Substitutions in an antibody Fv modelled against a P-II family nitrogen regulator

The target was a P-II family nitrogen regulator from Neptuniibacter.

Target sequence: MALKKVSAIVDEMRLNFIEDALIQSGVRGYTIHEVRGRGLYNDAYQQRELVNHTQVDVYTSEEQAEKIAELIMDTASQSGDSEGLVAILPVDGLYWMYDRKKATEDDFTFNEWGDDA

Starting Fv, numbered sequentially along each chain: VH: DVQLQESGPSLVKPSQTLSLTCSVTGDPLLVKGVSWIRKFPGNRLEYMGYVLYSGETNYNPSLKSRISITRDTSKNQYYLDLNSVTTEDTATYYCANDLFDYWGQGTLVTVSA VL: DIVLTQSPATLSVTPGNSVSLSCRASQSVKRVLHWYQQKSHESPRLLIKYASALVSGIPSRFRGRGRGTRFRLSINSVETEDFGMYFCQQIYDFNFTFGGGTKLEIK

Structure prediction before any mutation:
Amino acid sequence: MALKKVSAIVDEMRLNFIEDALIQSGVRGYTIHEVRGRGLYNDAYQQRELVNHTQVDVYTSEEQAEKIAELIMDTASQSGDSEGLVAILPVDGLYWMYDRKKATEDDFTFNEWGDDA
Amino acid sequence: DVQLQESGPSLVKPSQTLSLTCSVTGDPLLVKGVSWIRKFPGNRLEYMGYVLYSGETNYNPSLKSRISITRDTSKNQYYLDLNSVTTEDTATYYCANDLFDYWGQGTLVTVSA
Amino acid sequence: DIVLTQSPATLSVTPGNSVSLSCRASQSVKRVLHWYQQKSHESPRLLIKYASALVSGIPSRFRGRGRGTRFRLSINSVETEDFGMYFCQQIYDFNFTFGGGTKLEIK
């Protein structure tokens, strides 16, 4: 059983929309923290100044990780100027603090909004 | 629960500044920013701009030279200033929260000499 | 700016029949498109988020679908309370543009 962490670096101005979209999809657990970084497009210009961004982390099942990543990218979009990334990372094990039980794929929900029915 | 309510003058003369207030009451976790939207005669809606609780703003590019959206966190009020108005700015003005799921009732502003 | 074109401009329907309203975007907005209803003398009311997610409290006869540049709002078995204006809005780009609206009126 494979678990994943979806980790996204996004514009703070889009954060509330991203949270809303995750909640509407049934994703109820995510963590947010402020980060500083440099965009990949700027490496070639030797800019060294770090820029503030927001990181959103979602633990989920392997099956749902790509769908959640797509949702975040779609809701984090900005007209041509956005920087950021979404990474999908393996999780070797995940435990709930409350009961010390190991998480399984069944602990995670994601409800796709259908567009073909 | 959240309520938003617009207030301000209903009549403004051309070349003046239109100034409106959005008063927000209820659960502060439901309003992390306010957008201003207007409806022209003929039922066309236009997004005007948005301000976050932090003070960061985003404006419709067509209005950017004349618009200012601000807030007073101690009063839980948000403000729209639109400079140099013309009769084409006659519209019903709404405020809404950042996710657009709560709207004020709207206030009609007429711009005429 | 992303232009949203709604069609038809006016749709006349007898209560009980079903209708479909169209919204076309000038470029892809993915699924980041909302639908609103506005009745006379009321504020806009959010019906559908993200193309197809029904807002809590909205009747299940409303259904949204589409992605990219073409979107539809369907109303199965229109009721008299459904008459009014319908708007799409994209929030994919920071300039949150609205469509021109479709007026749903009694035939």

All structures and effects reported here were computed rather than measured, and real binding may differ.

Step 1, heavy-chain p.Thr57Tyr in CDR-H2, left predicted binding essentially unchanged. Threonine and tyrosine both only grazed target Met13, so the larger ring found no new surface to cover. The starting design remained the reference.

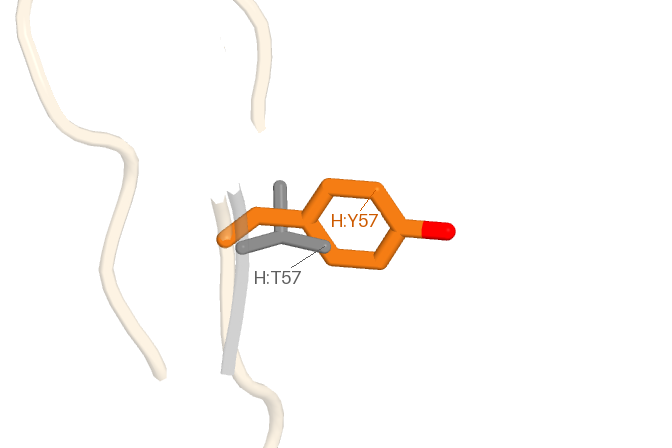
Heavy-chain p.Thr57Tyr, with the old side chain gray and the new one orange; target residues, blue in these close-ups, are too distant to appear here. Here and below, any dashes link polar atoms that lie close in one sampled model; the text follows the consensus of the predictions, so the two can differ.

In step 2, heavy-chain p.Leu52Ser in CDR-H2 ranked level with the reference and was not kept. Leucine had rested against target Met13, whereas serine made no stable contact. That hydrophobic contact appeared dispensable, perhaps because heavy-chain Tyr50 and Glu56 also lay against the methionine.

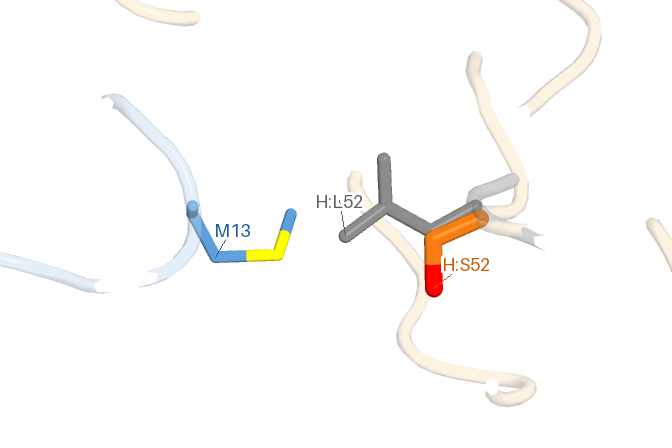
Heavy-chain p.Leu52Ser with target Met13.

Step 3 combined heavy-chain p.Leu99His in CDR-H3 with light-chain p.Ala53Ser in CDR-L2, and the calculation showed no clear preference. Histidine preserved the leucine's contacts with target Phe17 and Asp20 but not Asn16. Serine hydrogen-bonded to target Gln24, where alanine had touched target Trp113. Gains and losses may have cancelled, and neither substitution was retained.

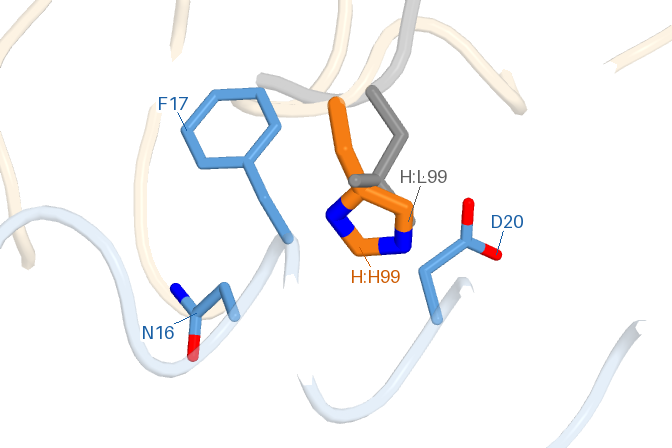
Heavy-chain p.Leu99His with target Asn16, Phe17 and Asp20.

Step 4, heavy-chain p.Leu99Asp with light-chain p.Lys30Arg in CDR-L1, was predicted to impair binding severely. The leucine had covered target Asn16, Phe17 and Asp20, and the lysine had lain against target Asp74, but the variant could not be placed reliably. A carboxylate beside an aromatic ring and another acid was a plausible cause, although the arginine could not be excluded. The pair was discarded.

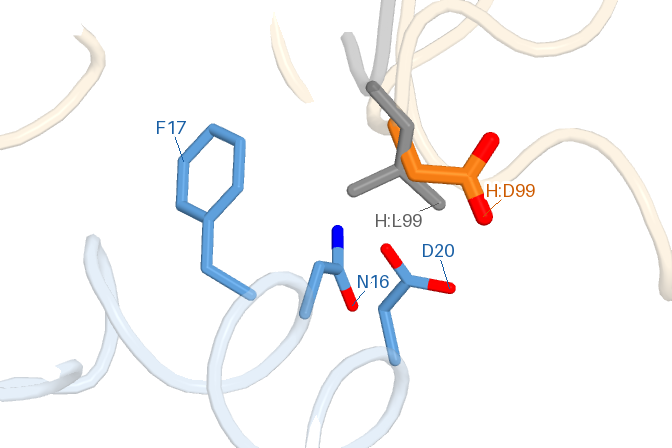
Heavy-chain p.Leu99Asp with target Asn16, Phe17 and Asp20.

With heavy-chain p.Glu56Lys in CDR-H2, step 5, the modelled interface improved. Glutamate had placed its negative charge close to target Glu12. Lysine kept the contact with target Met13 and formed a salt bridge with target Asp11, while heavy-chain Ser54 gained a hydrogen bond to target Glu12. Replacing repulsion with attraction at this acidic patch probably explained the gain, and the variant became the reference.

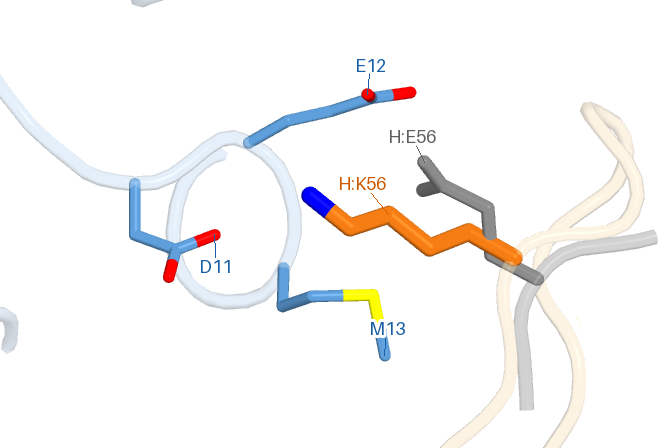
Heavy-chain p.Glu56Lys with target Asp11, Glu12 and Met13.

Step 6, light-chain p.Tyr92Phe in CDR-L3, made no appreciable difference to predicted binding. Both rings lay against target Gln78, and phenylalanine added a backbone hydrogen bond to target Arg14. The hydroxyl seemed to contribute little in this design, and tyrosine stayed.

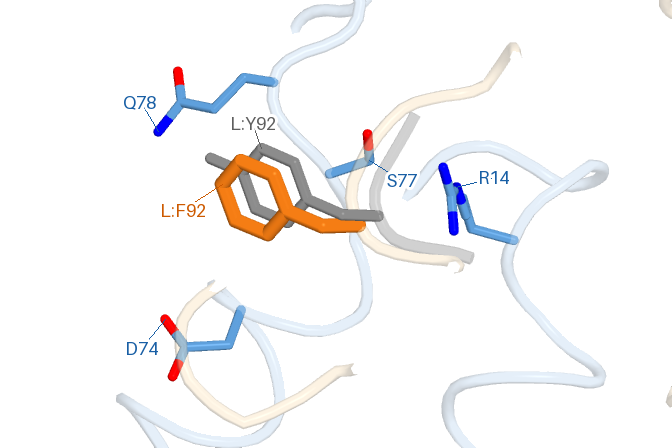
Light-chain p.Tyr92Phe with target Arg14, Asp74, Ser77 and Gln78.

Heavy-chain p.Leu99Ala, in step 7, gave a poorer predicted binder and was dropped. Alanine scarcely reached target Asp20 and lost the leucine's contacts with target Asn16 and Phe17. Neighbouring heavy-chain Asp98 also lost its hydrogen bond to target Asn16. Together with the earlier histidine and aspartate variants, this suggested a need for uncharged bulk at position 99.

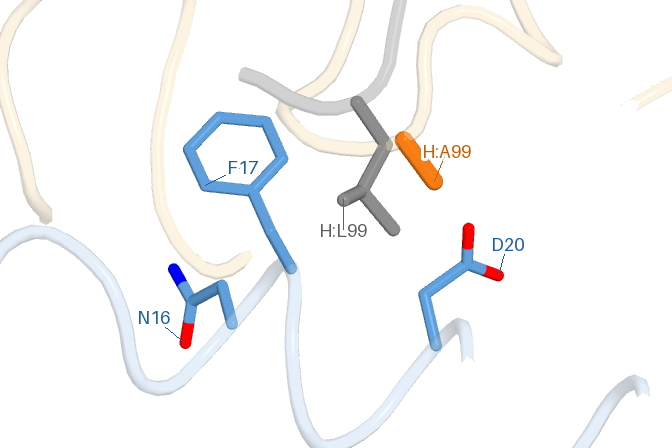
Heavy-chain p.Leu99Ala with target Asn16, Phe17 and Asp20.

In step 8, light-chain p.Arg31Lys in CDR-L1 ranked about the same as the reference. Lysine remained against target Trp113 but exchanged the arginine's hydrogen bond to that residue's backbone for a salt bridge with target Asp115. The trade appeared even, and arginine was retained.

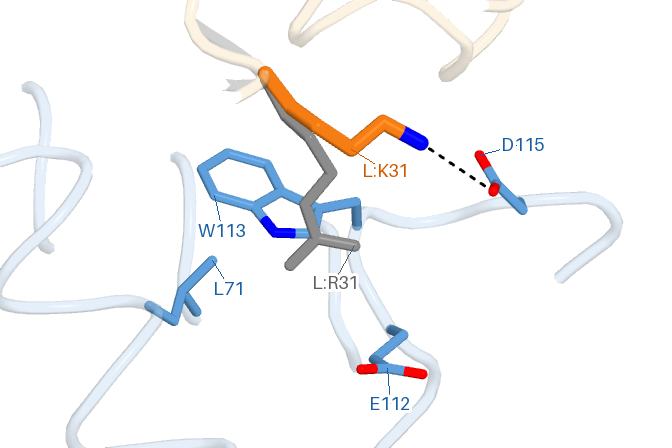
Light-chain p.Arg31Lys with target Leu71, Glu112, Trp113 and Asp115.

Step 9, heavy-chain p.Asp98Leu in CDR-H3, was predicted to improve binding. Aspartate had hydrogen-bonded to target Asn16. Leucine gave up that bond but lay against both Asn16 and Phe17 of the target. Heavy-chain Tyr50 also reached Phe17, while heavy-chain Leu99 lost contact with Asn16. Covering the aromatic ring with nonpolar groups was apparently worth more than the hydrogen bond, and this design became the reference.

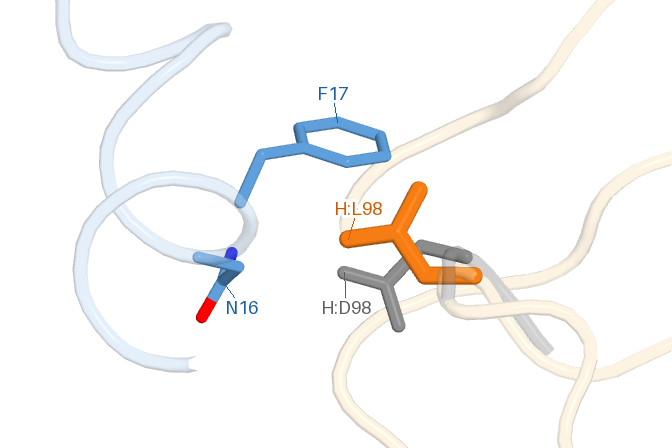
Heavy-chain p.Asp98Leu with target Asn16 and Phe17.

Heavy-chain p.Leu52Arg, in step 10, was disfavored by the calculation and set aside. Leucine had touched target Glu12 and Met13. Arginine kept the methionine contact and hydrogen-bonded to target Asn16 and the Glu12 backbone. However, heavy-chain Tyr50 lost its hydrogen bond to the target Met13 backbone and its contact with Phe17. Since serine had been tolerated here, the cost more likely came from a long, charged side chain disturbing its neighbour than from removing leucine.

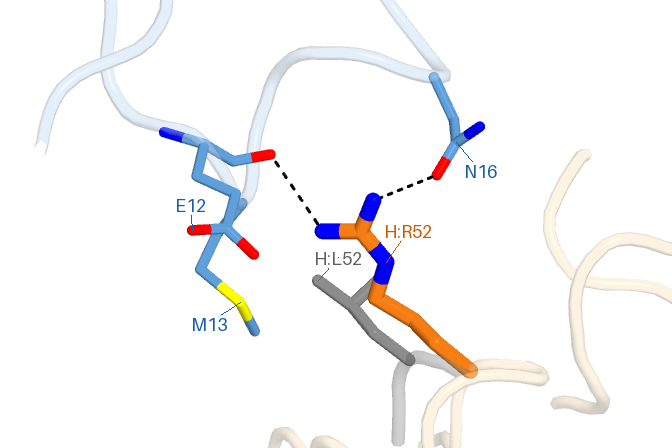
Heavy-chain p.Leu52Arg with target Glu12, Met13 and Asn16.

Step 11 paired light-chain p.Ala53Ile with light-chain p.Phe94Asp in CDR-L3, producing a better predicted binder. Isoleucine lay against target Gln24, whereas alanine had touched target Trp113. Phenylalanine had only brushed target Gln78, but aspartate formed a salt bridge with target Arg14 and a hydrogen bond to target Ser77. Nearby, light-chain Tyr92 gained a hydrogen bond to target Gln78. An acid suited this basic, polar site, although the two substitutions could not be credited separately. Both entered the reference.

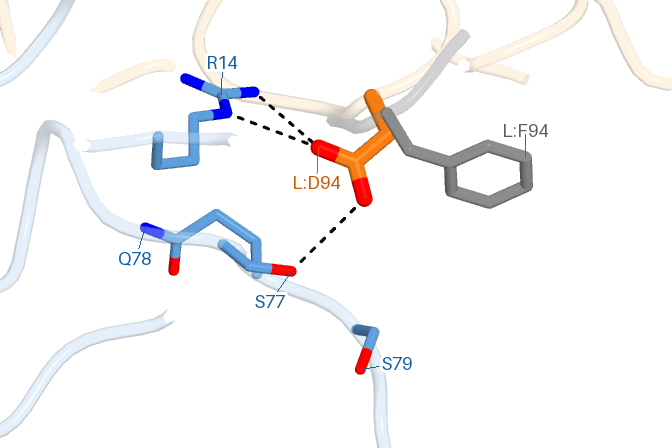
Light-chain p.Phe94Asp with target Arg14, Ser77, Gln78 and Ser79.

In step 12, light-chain p.Tyr50Ile in CDR-L2 and light-chain p.Asp94Ser caused the modelled interface to deteriorate sharply. Tyrosine had hydrogen-bonded to target Asp20 and stretched along Ala21 and Gln24 of the same helix. Isoleucine, which has no hydroxyl, instead touched target Phe17 and Trp113. Serine lost the aspartate's bonds to target Arg14 and Ser77, and the Fv shifted on the target. Removing polar anchors from two loops together probably caused the decline, and the reference stood.

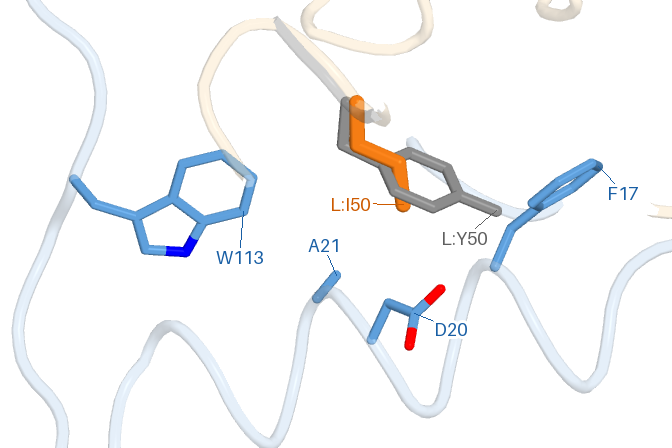
Light-chain p.Tyr50Ile, with the old binder laid onto the new pose, and target Phe17, Asp20, Ala21 and Trp113.

Step 13, heavy-chain p.Lys32Thr in CDR-H1, was neither favored nor disfavored. Threonine kept the lysine's contact with target Asn16 and added a hydrogen bond to it. The bond brought no evident benefit, possibly because it merely replaced one to water, and lysine stayed.

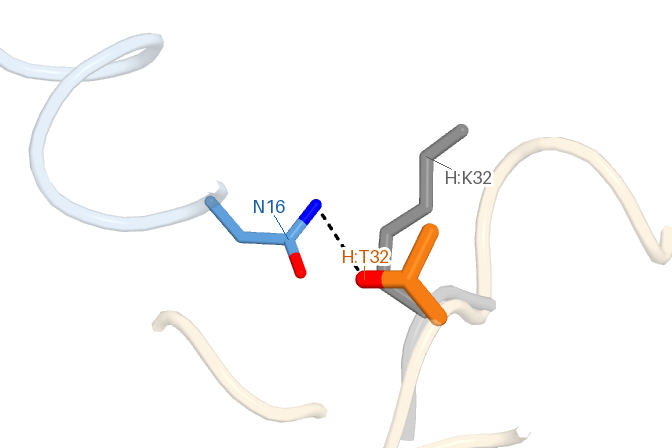
Heavy-chain p.Lys32Thr with target Asn16.

Heavy-chain p.Asn58Gly in CDR-H2 with heavy-chain p.Leu98Val, step 14, ranked lower and was not adopted. Glycine lost the asparagine's marginal contact with target Met13. The shorter valine touched target Met13 and Asn16 but no longer reached Phe17, and heavy-chain Tyr50 again lost its hold on Phe17 and the Met13 backbone. Poorer coverage of the ring was a likely cause, though glycine may also have loosened its loop.

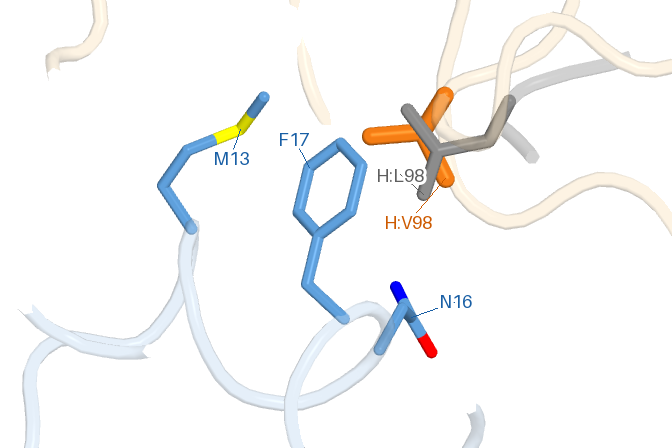
Heavy-chain p.Leu98Val with target Met13, Asn16 and Phe17.

Step 15 applied light-chain p.Arg31Lys to the updated reference, and predicted binding again held steady. Here arginine had formed a salt bridge with target Glu112, whereas lysine hydrogen-bonded to the target Trp113 backbone. Both lay against the tryptophan, suggesting that either long, basic side chain suited this acidic loop. Arginine was kept.

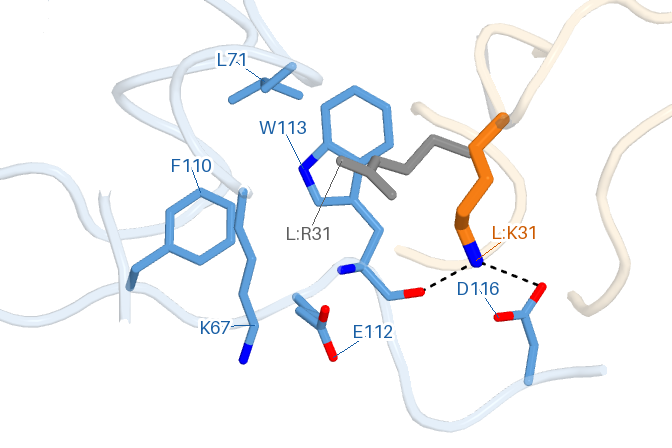
Light-chain p.Arg31Lys with target Lys67, Leu71, Phe110, Glu112, Trp113 and Asp116.

In step 16, heavy-chain p.Leu98Phe gave a much poorer predicted binder and was rejected. Phenylalanine touched target Asn16 and Phe17 just as leucine had, so its own contacts did not explain the result. Heavy-chain Tyr50, however, lost its interactions with target Phe17 and the Met13 backbone, and heavy-chain Lys56 lost contact with target Glu12. The larger, rigid ring may have crowded CDR-H2 away from the helix.

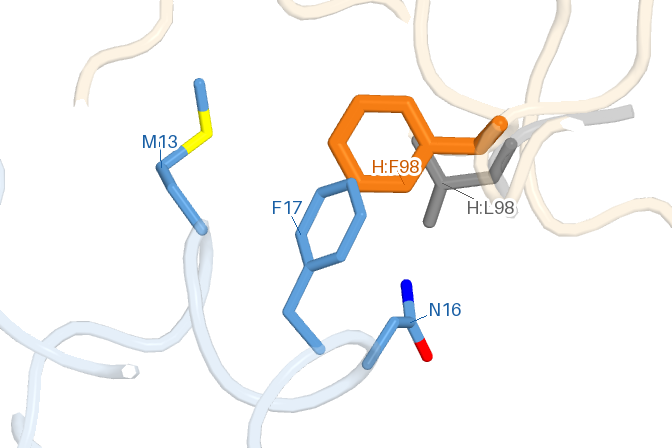
Heavy-chain p.Leu98Phe with target Met13, Asn16 and Phe17.

Step 17, heavy-chain p.Leu98Glu with light-chain p.Asp94Phe, was predicted to impair binding. Glutamate touched target Asn16 but lacked the leucine's contact with Phe17, which heavy-chain Tyr50 also lost. Phenylalanine lay against target Met13, Arg14 and Gln78 but could not replace the aspartate's salt bridge to Arg14 or hydrogen bond to Ser77. Either substitution may have been responsible, and neither was kept.

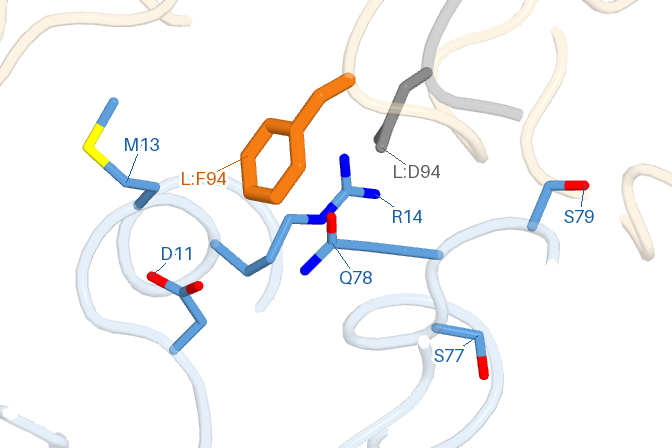
Light-chain p.Asp94Phe with target Asp11, Met13, Arg14, Ser77, Gln78 and Ser79.

The best design overall was the reference established in step 11, carrying heavy-chain p.Glu56Lys and p.Asp98Leu and light-chain p.Ala53Ile and p.Phe94Asp. It ranked far higher than the starting Fv, and its interface was modelled with confidence.

Final Fv: VH: DVQLQESGPSLVKPSQTLSLTCSVTGDPLLVKGVSWIRKFPGNRLEYMGYVLYSGKTNYNPSLKSRISITRDTSKNQYYLDLNSVTTEDTATYYCANLLFDYWGQGTLVTVSA VL: DIVLTQSPATLSVTPGNSVSLSCRASQSVKRVLHWYQQKSHESPRLLIKYASILVSGIPSRFRGRGRGTRFRLSINSVETEDFGMYFCQQIYDDNFTFGGGTKLEIK

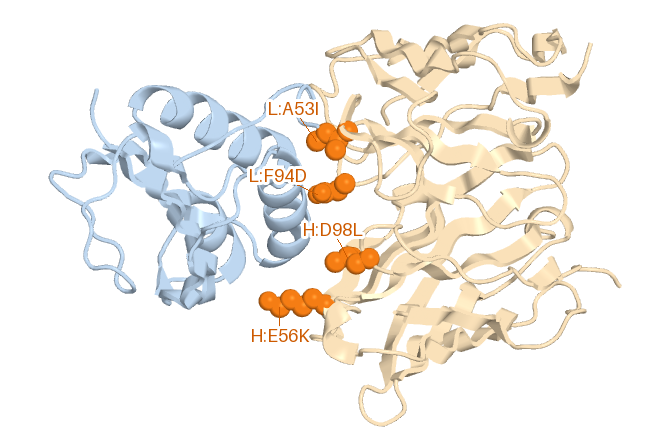
The final complex, with the target pale blue, the binder pale orange and side chains that differ from the start as orange spheres.

The predictions favored a binder that covered target Phe17 with uncharged side chains and matched the charges around it. Heavy-chain Leu98, Leu99 and Tyr50 met that ring alongside light-chain Ile91 and Phe96. Leucine was the best residue tried at heavy-chain 98, while position 99 appeared to need comparable bulk. At heavy-chain 56, lysine was preferred to glutamate beside target Asp11 and Glu12, and it bridged to Glu12 in the final model.

On the light chain, the favored arrangement placed Asp94 against target Arg14 and Ser77, Tyr50 and Lys49 against target Asp20, and Ile53 against target Gln24. Support for positions 50, 53 and 94 came only from paired substitutions, and Lys49 was never varied. Either arginine or lysine served at position 31, beside target Trp113.

The calculations argued against an acid or an aromatic ring at heavy-chain 98, alanine and probably aspartate at heavy-chain 99, arginine at heavy-chain 52, and removing light-chain Tyr50 and Asp94 together. Added hydrogen bonds did not reliably raise predicted binding, and several disfavored variants shared the loss of contact between heavy-chain Tyr50 and target Phe17.